# Tuning a minibinder against a cyanovirin-N domain protein

The target is a cyanovirin-N domain-containing protein from Microdochium, and the binder is a helical minibinder of 74 residues.

Target sequence: MFIRAASVLAIAAELGALFGAATPIADLAMLSKREFGYVSSCDINSVKIDQFYPGSRNSVIAGTCYTATGQKRDTKLNLNHCLGNVQGNFQYVEDGNFADSCNTFTAYLTNGALGGKNQNYCVACYRADGTTNSLNCIDLNGVVGNVDGKLQCFGYTDVVGEPY

Starting design: QELKTERDQEALYQLLMKDAEDDPEARHELVSAVAAMGPGDSFEATIKAALVKIMGSEEEAEKLLEAKKAEVLN

Predicted starting complex, target first:
Amino acid sequence: MFIRAASVLAIAAELGALFGAATPIADLAMLSKREFGYVSSCDINSVKIDQFYPGSRNSVIAGTCYTATGQKRDTKLNLNHCLGNVQGNFQYVEDGNFADSCNTFTAYLTNGALGGKNQNYCVACYRADGTTNSLNCIDLNGVVGNVDGKLQCFGYTDVVGEPY
Amino acid sequence: QELKTERDQEALYQLLMKDAEDDPEARHELVSAVAAMGPGDSFEATIKAALVKIMGSEEEAEKLLEAKKAEVLN
């Protein structure tokens, strides 16, 4: 277990301090976590790039997530609301519009460091000098959340289905 | 047969990336080759050249490419 477990361990260490109910680091981590962490409440095997979404430039993910009452919902999210490109590297940025400066044909999903299916989103992105970073990936779980069966980041969500 | 649409080319790319899901070096070679394409470059020639580097055999690369193309077109 590493960031991942170390992030859990770091949270657990912060939760140890959180016993005091006034631990600033743990409070910030918990508040941030409410806006991300979709893998804990979505079917992560269902997550894919929606390559047939018109105008998406391979920037839309689709999947199935659980609602607050335990129903399922088919949901989509345009990652341009979630990610920006800084010198060929992804950053979590509201309306970062990474697709404007990346080669979105190259987009793919791969497993996260802890084996989480489809958790890493990868796209070759351009640096300001015109060179390309072809090893550019980011953990979607750090920015994408599930709110009542809807994939979202920074409050944005896209086309959603009815619960079933 | 020839892939004529960008949609079919993307489908081929995704099939190869799926086949390479446990092979980071192959994935990197494919991504780097496609990312380096310029105007006028042939997508199929670019993919074949990457497969030759990955597999070490032009004959095996051509066989794999044709099999994946058939999968996309069917």
């Amino acid at each position: 277990m590493f960031i991942r477990a170390a992030s859990v361990l770091a949270i657990a260490a912060e939760l140890g301090a959180l016993f005091g109910a006034a631990t600033p680091i743990a409070d910030l981590a918990m508040l941030s976590k409410r806006e991300f962490g979709y893998v804990s409440s979505c079917d992560i095997n269902s997550v894919k790039i929606d390559q047939f979404y018109p105008g998406s430039r391979n920037s839309v993910i689709a999947g199935t997530c659980y609602t607050a009452t335990g129903q399922k919902r088919d949901t989509k999210l345009n990652l341009n609301h979630c990610l920006g490109n800084v010198q060929g590297n992804f950053q979590y940025v509201e309306d970062g519009n990474f697709a404007d400066s990346c080669n979105t044909f190259t987009a793919y999903l791969t497993n996260g460091a802890l084996g989480g299916k489809n958790q890493n989103y990868c796209v070759a992105c351009y640096r300001a000098d015109g060179t390309t970073n072809s090893l550019n990936c980011i953990d979607l779980n750090g920015v994408v959340g599930n709110v009542d069966g809807k994939l979202q980041c920074f409050g944005y969500t896209d086309v959603v289905g009815e619960p079933y | 047969q020839e892939l004529k649409t960008e949609r079919d080319q993307e489908a081929l790319y995704q099939l190869l990336m799926k086949d390479a899901e446990d092979d980071p070096e192959a994935r990197h070679e494919l991504v780097s080759a496609v990312a380096a394409m310029g105007p006028g470059d042939s997508f199929e020639a670019t993919i074949k050249a990457a497969l030759v580097k990955i597999m070490g055999s032009e004959e095996e690369a051509e066989k794999l490419l044709e099999a994946k193309k058939a999968e996309v077109l069917n």

The starting design meets the target mainly through its first two helices. From helix 1, Q9, E10 and Y13 gather around target F105, while M17 rests on target Y108. Helix 2 sets V31 and V34 against the same stretch and reaches target S134 with H28 and S32. F43, from helix 3, also touches F105.

All structures and binding effects here are model predictions, not experimental findings. Each trial makes one substitution in the reference, the best design up to that point.

## Trial 1: V31I

Binder V31, in helix 2, sits against target T106, Y108 and S134, and isoleucine lengthens it by one carbon. Predicted affinity decreases sharply. The variant has no reliable docked position, which suggests that the site has little spare room.

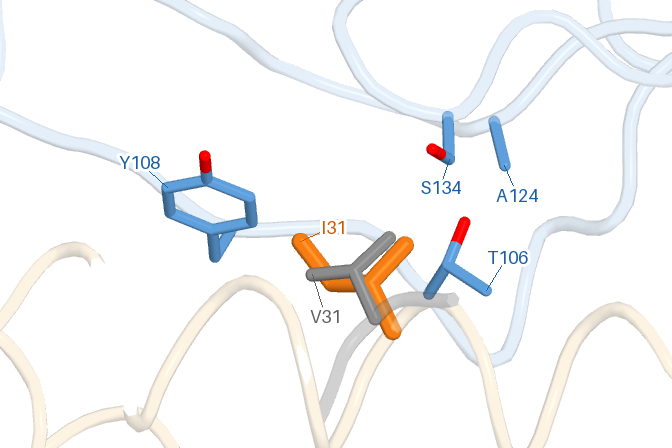
V31I near target T106, Y108 and S134, with the old side chain gray, the new one orange and target residues blue. Each close-up shows one of several predicted models, with close polar atoms joined by dashes; only those that persist from model to model count as bonds in the text.

## Trial 2: Q14R

Binder Q14, in helix 1, hydrogen-bonds to the backbone of target A107. With arginine here, predicted affinity is essentially unchanged. R14 keeps that bond, lies against Q51, and bonds to N58 and the F105 backbone, while binder D23 gains a salt bridge to target R4. The cost of ordering and desolvating arginine may cancel these gains.

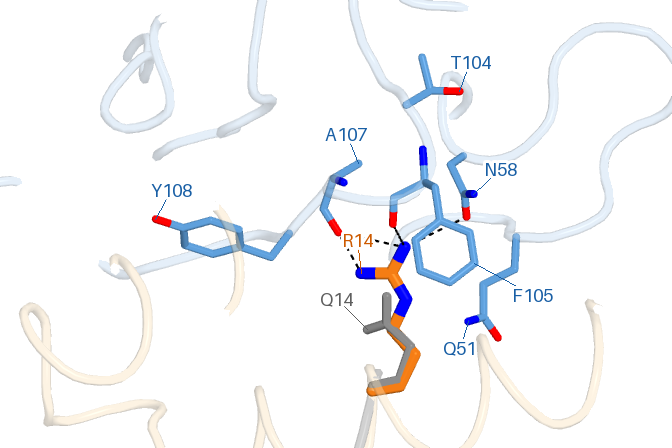
Q14R with target Q51, N58, F105 and A107.

## Trial 3: S32Q

Glutamine replaces binder S32, a helix 2 residue that hydrogen-bonds to target S134. The prediction comes out level. Q32 only grazes S134, and binder R27 loses its hydrogen bond to target T110, so neither bond appears essential.

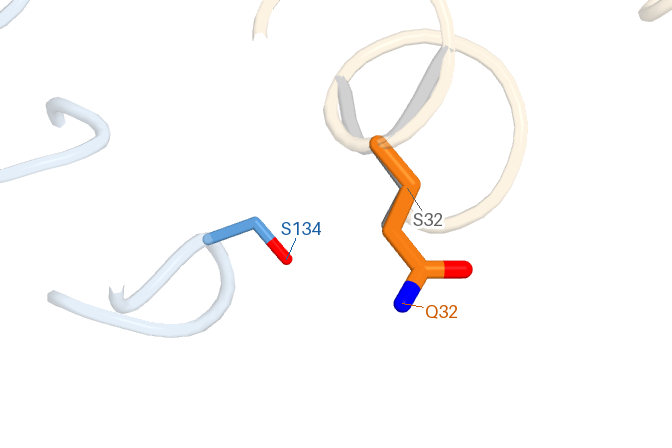
S32Q beside target S134.

## Trial 4: V31L

Leucine, which branches farther from the backbone, takes the place of binder V31 among target T106, Y108 and S134. The variant is predicted to bind much worse, and its placement is uncertain. Both larger aliphatic residues fare badly, so the limit is probably size more than branching.

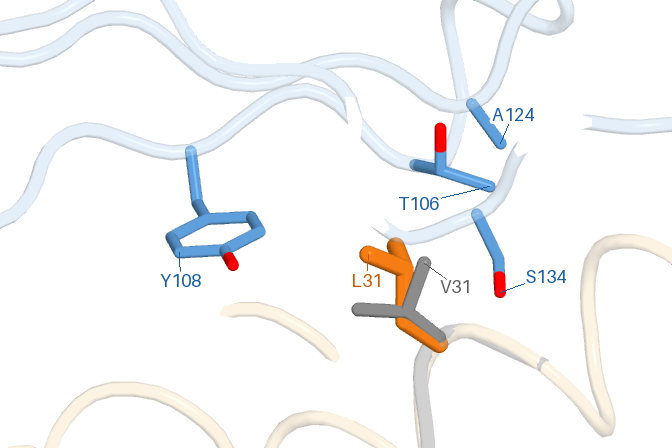
V31L among target T106, Y108 and S134.

## Trial 5: H28V

Binder H28, in helix 2, hydrogen-bonds to target S134 and leans on L135. Valine is predicted to destabilize the complex. V28 still touches L135 but cannot bond to S134, the binder shifts, and the R27 bond to target T110 disappears. Histidine's reach and polar ring may help hold helix 2 in place.

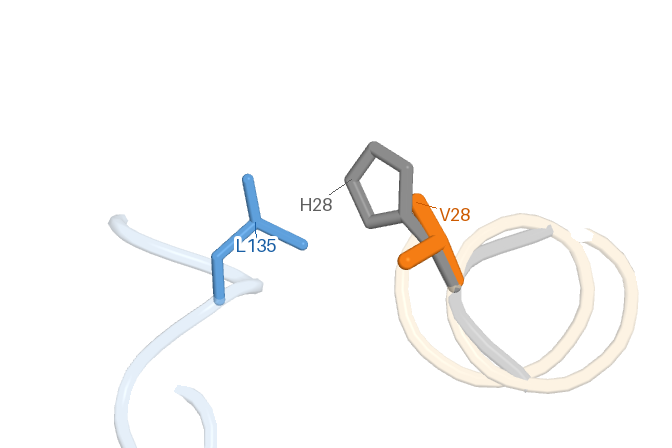
H28V next to target L135.

## Trial 6: R7Y

Binder R7, in helix 1, lies against the target loop residue F52. Exchanging it for tyrosine puts the design far behind in the prediction, with no dependable binding arrangement. A flexible, charged chain may settle against F52 in a way that a rigid ring cannot.

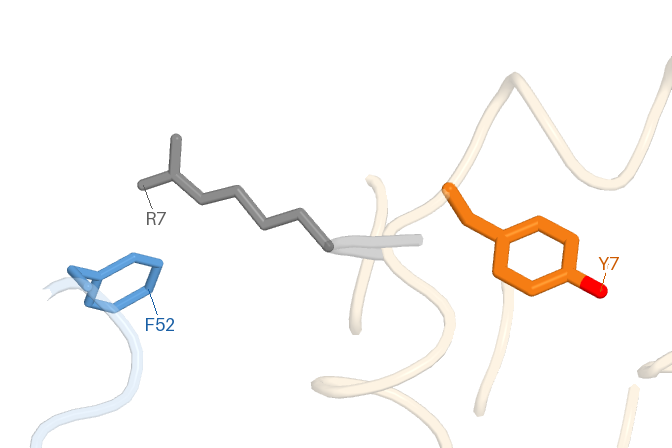
R7Y near target F52.

## Trial 7: V34I

Binder V34, in helix 2, contacts target F105 and T106, and isoleucine adds one carbon. Predicted affinity increases, and V34I enters the reference. I34 has the same partners, so it probably fills the space beside them more completely. The same chemical change thus has opposite effects at positions 31 and 34, one helical turn apart.

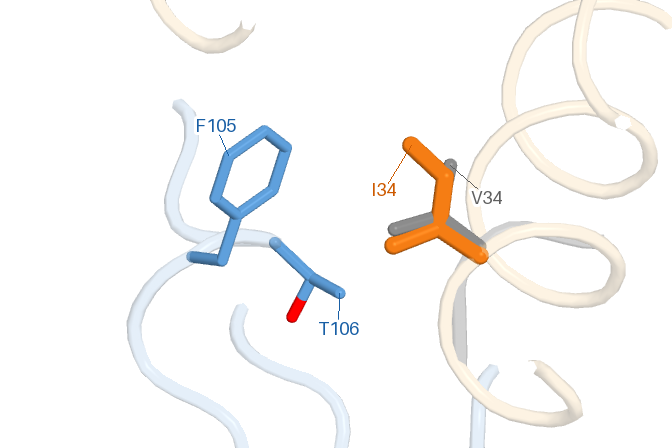
V34I against target F105 and T106.

## Trial 8: D23N

In the current reference, binder loop residue D23 forms a salt bridge with target R4. Asparagine, similar in shape but neutral, is predicted to bind worse. N23 holds no lasting contact with the target, pointing to the lost charge as the likely cause.

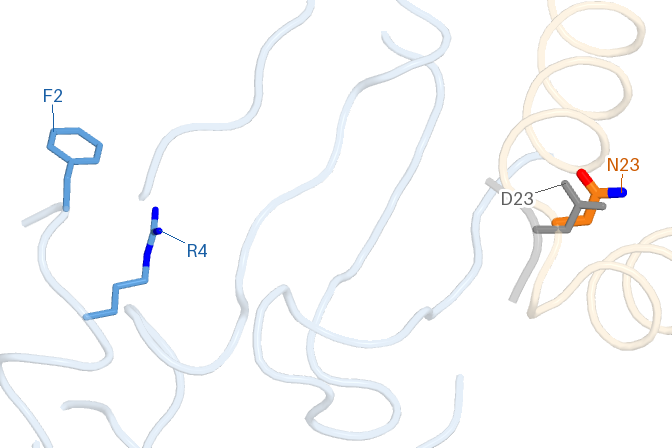
D23N with target F2 and R4.

## Trial 9: M55P

The backbone of binder M55, in helix 3, hydrogen-bonds to the backbone of target A5. Proline here lowers predicted affinity, and P55 makes no persistent target contact. Proline lacks an amide hydrogen and tends to distort helices, and either property could explain the loss.

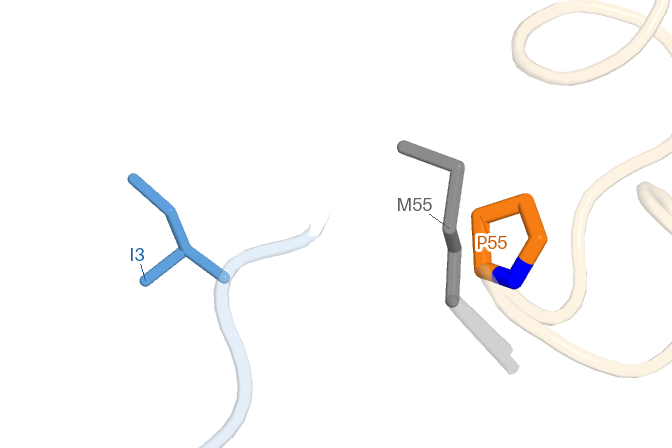
M55P near target I3.

## Trial 10: A35V

Binder A35, in helix 2, only brushes target N103, A124 and T132. Valine is predicted to stabilize the complex, and A35V joins V34I in the reference. V35 now rests firmly on T132, apparently filling a gap that alanine leaves. That seems to outweigh the loss of contact between binder V31 and target Y108.

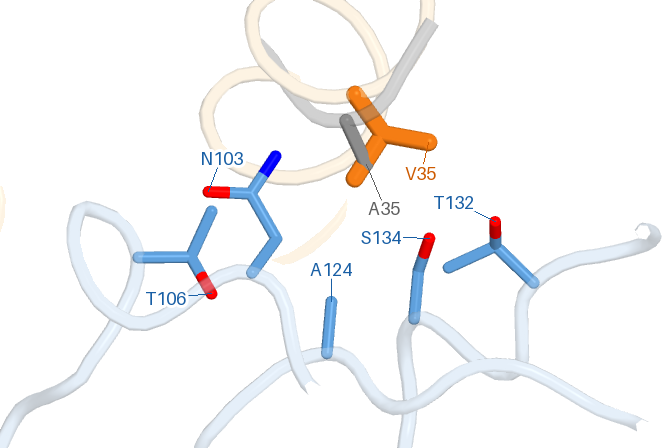
A35V with target N103, A124 and T132.

## Trial 11: S32Q

Glutamine is tried again at binder S32, which by now makes only a glancing contact with target S134. Predicted affinity holds steady. Q32 is just as loosely engaged, although binder H28 regains a hydrogen bond to S134. Position 32 appears tolerant in both backgrounds, and the reference keeps serine.

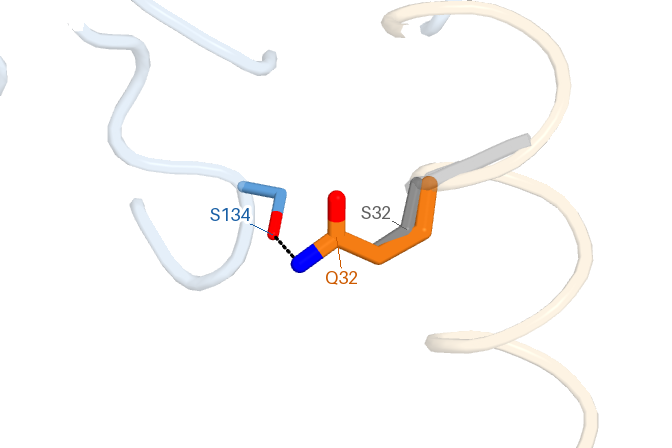
S32Q and target S134.

## Trial 12: Y13I

Isoleucine replaces binder Y13, a helix 1 residue that covers target F105 and T106 and hydrogen-bonds to the T106 backbone. The variant is predicted to bind far worse and finds no well-defined position. Isoleucine offers neither the broad ring nor the hydroxyl, and this trial cannot separate their contributions.

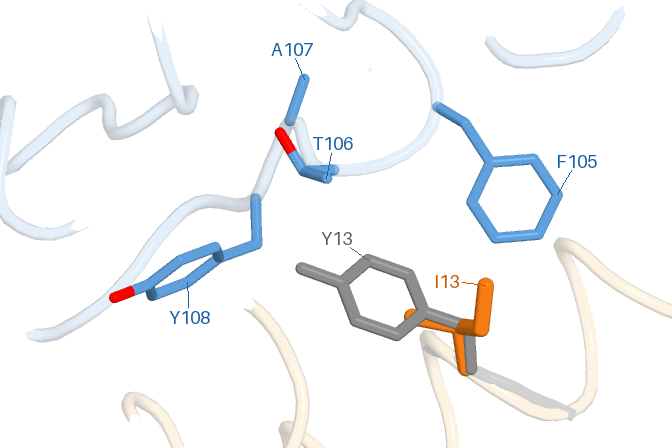
Y13I beside target F105, T106, A107 and Y108.

## Trial 13: V35H

Binder V35, resting on target T132, becomes histidine. Predicted affinity drops steeply, and the complex can no longer be modelled with confidence. Since valine improves on alanine here, the likely picture is a small recess that accepts a compact nonpolar group but not a larger, polar ring.

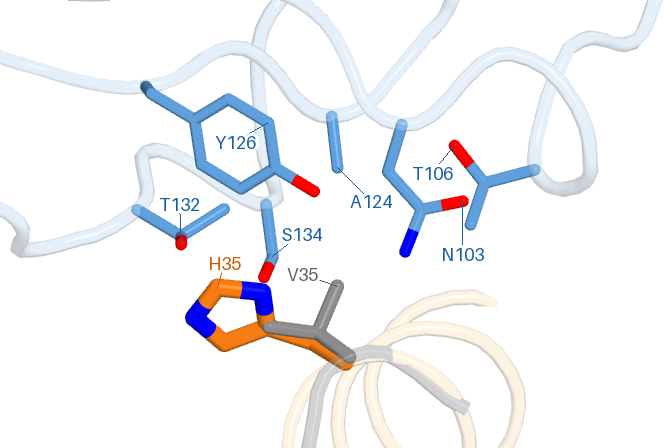
V35H among target N103, A124, Y126 and T132.

## Trial 14: E10Y

Binder E10, in helix 1, lies against target F105. With tyrosine, the design comes out ahead in the prediction, and E10Y is carried forward. Y10 spans Q51, N58 and F105 and hydrogen-bonds to the A107 backbone. Elsewhere, binder E21 gains a salt bridge to target K117, and V31 recovers its contact with Y108. A neutral ring with a polar tip probably suits this partly aromatic surface better than a carboxylate does.

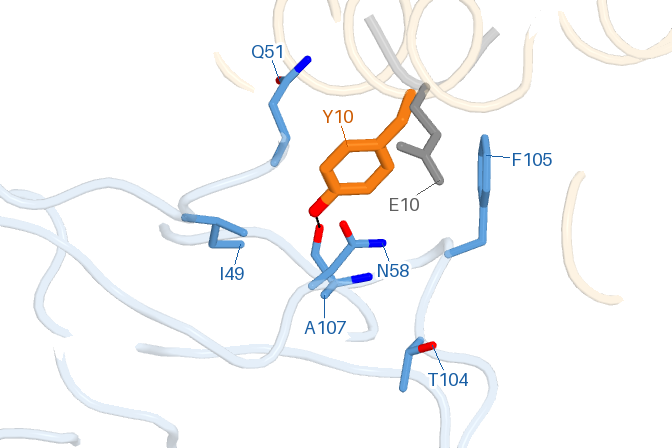
E10Y with target Q51, N58, F105 and A107.

## Trial 15: M17Y

Binder M17, in helix 1, lies on the ring of target Y108. Substituting tyrosine is predicted to destabilize the complex severely, leaving no trustworthy docked structure. The rigid ring may be unable to follow a surface to which methionine molds itself.

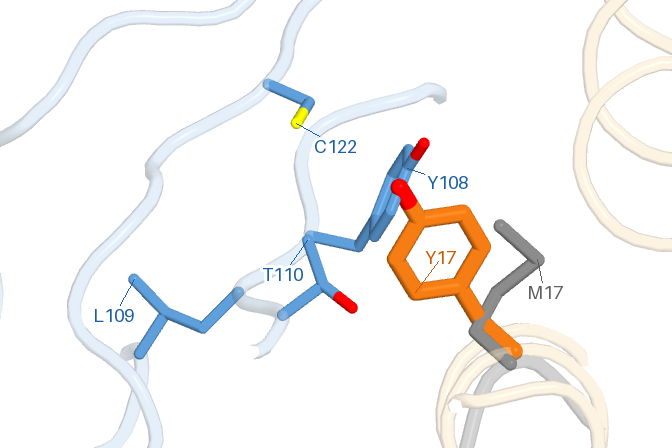
M17Y near target Y108, L109 and T110.

## Trial 16: R27N

Binder R27, in helix 2, also presses against target Y108, and asparagine makes it shorter and neutral. The design falls far behind in the prediction, and its position on the target is unresolved. Asparagine probably cannot reach across the ring, and it lacks the positive charge that can interact favorably with an aromatic face.

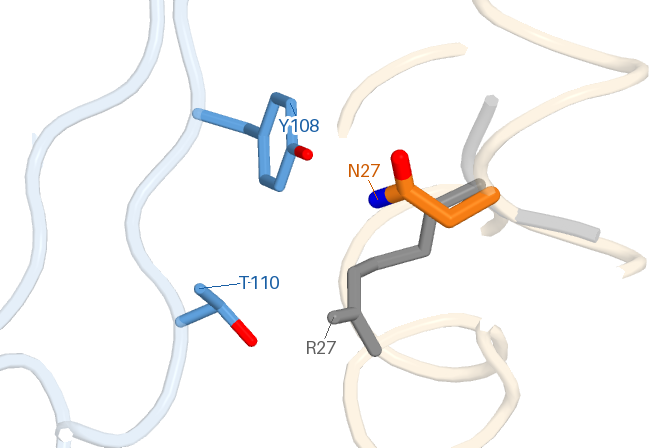
R27N with target Y108 and T110.

## Trial 17: M17N

Asparagine is placed at binder M17, the methionine contacting target Y108. Predicted affinity decreases greatly, again without a settled complex. With both a bulky ring and a short amide faring poorly, this position seems to need a long, flexible, nonpolar side chain.

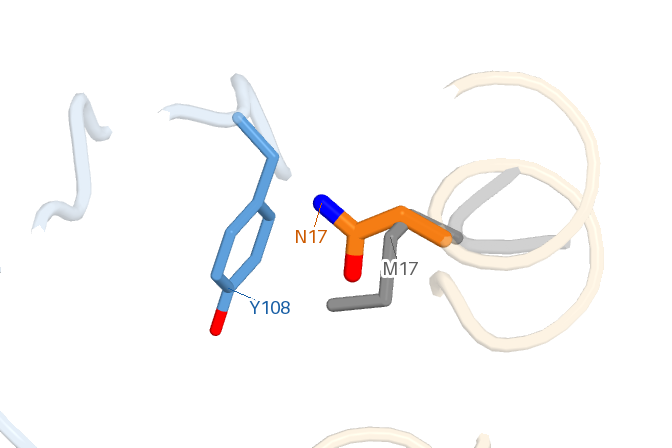
M17N next to target Y108.

## The final design: V34I, A35V and E10Y

The best design is the reference established in trial 14. It is predicted to bind far better than the starting design, and its interface is modelled with confidence.

Final design: QELKTERDQYALYQLLMKDAEDDPEARHELVSAIVAMGPGDSFEATIKAALVKIMGSEEEAEKLLEAKKAEVLN

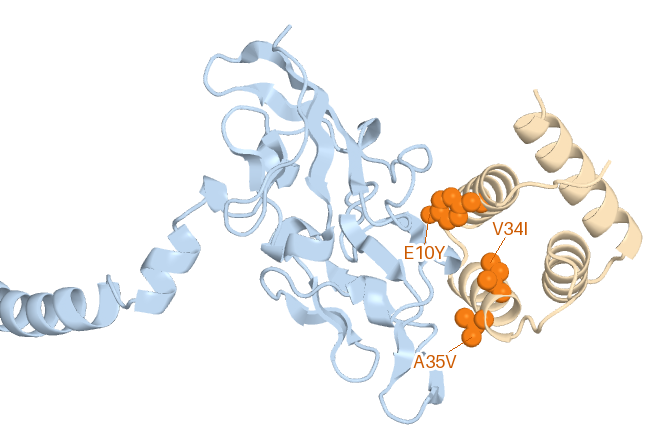
The final complex, with the target pale blue, the binder pale orange and the side chains that differ from the start shown as orange spheres.

## What this target wants from a binder

The predictions favor close coverage of the target stretch from F105 to Y108. Tyrosines at binder positions 10 and 13 combine ring packing on F105 with hydrogen bonds to the target backbone. Around target Y108 they favor the long, flexible M17 and R27, and at target F52, arginine over tyrosine at binder position 7.

Along helix 2, the preferred side chains are nonpolar and closely sized: valine at 31, isoleucine at 34 and valine at 35. Histidine is favored over valine at 28, beside target S134 and L135. Positions 14 and 32 accept the polar alternatives tried, without predicted gain.

The changes to avoid are extra bulk at 31, rings at 7, 17 or 35, isoleucine at 13, and asparagine at 17 or 27. Neutralizing D23 and placing proline at 55 are also disfavored, although their contacts with the target's N-terminal segment are not steady features of the final model.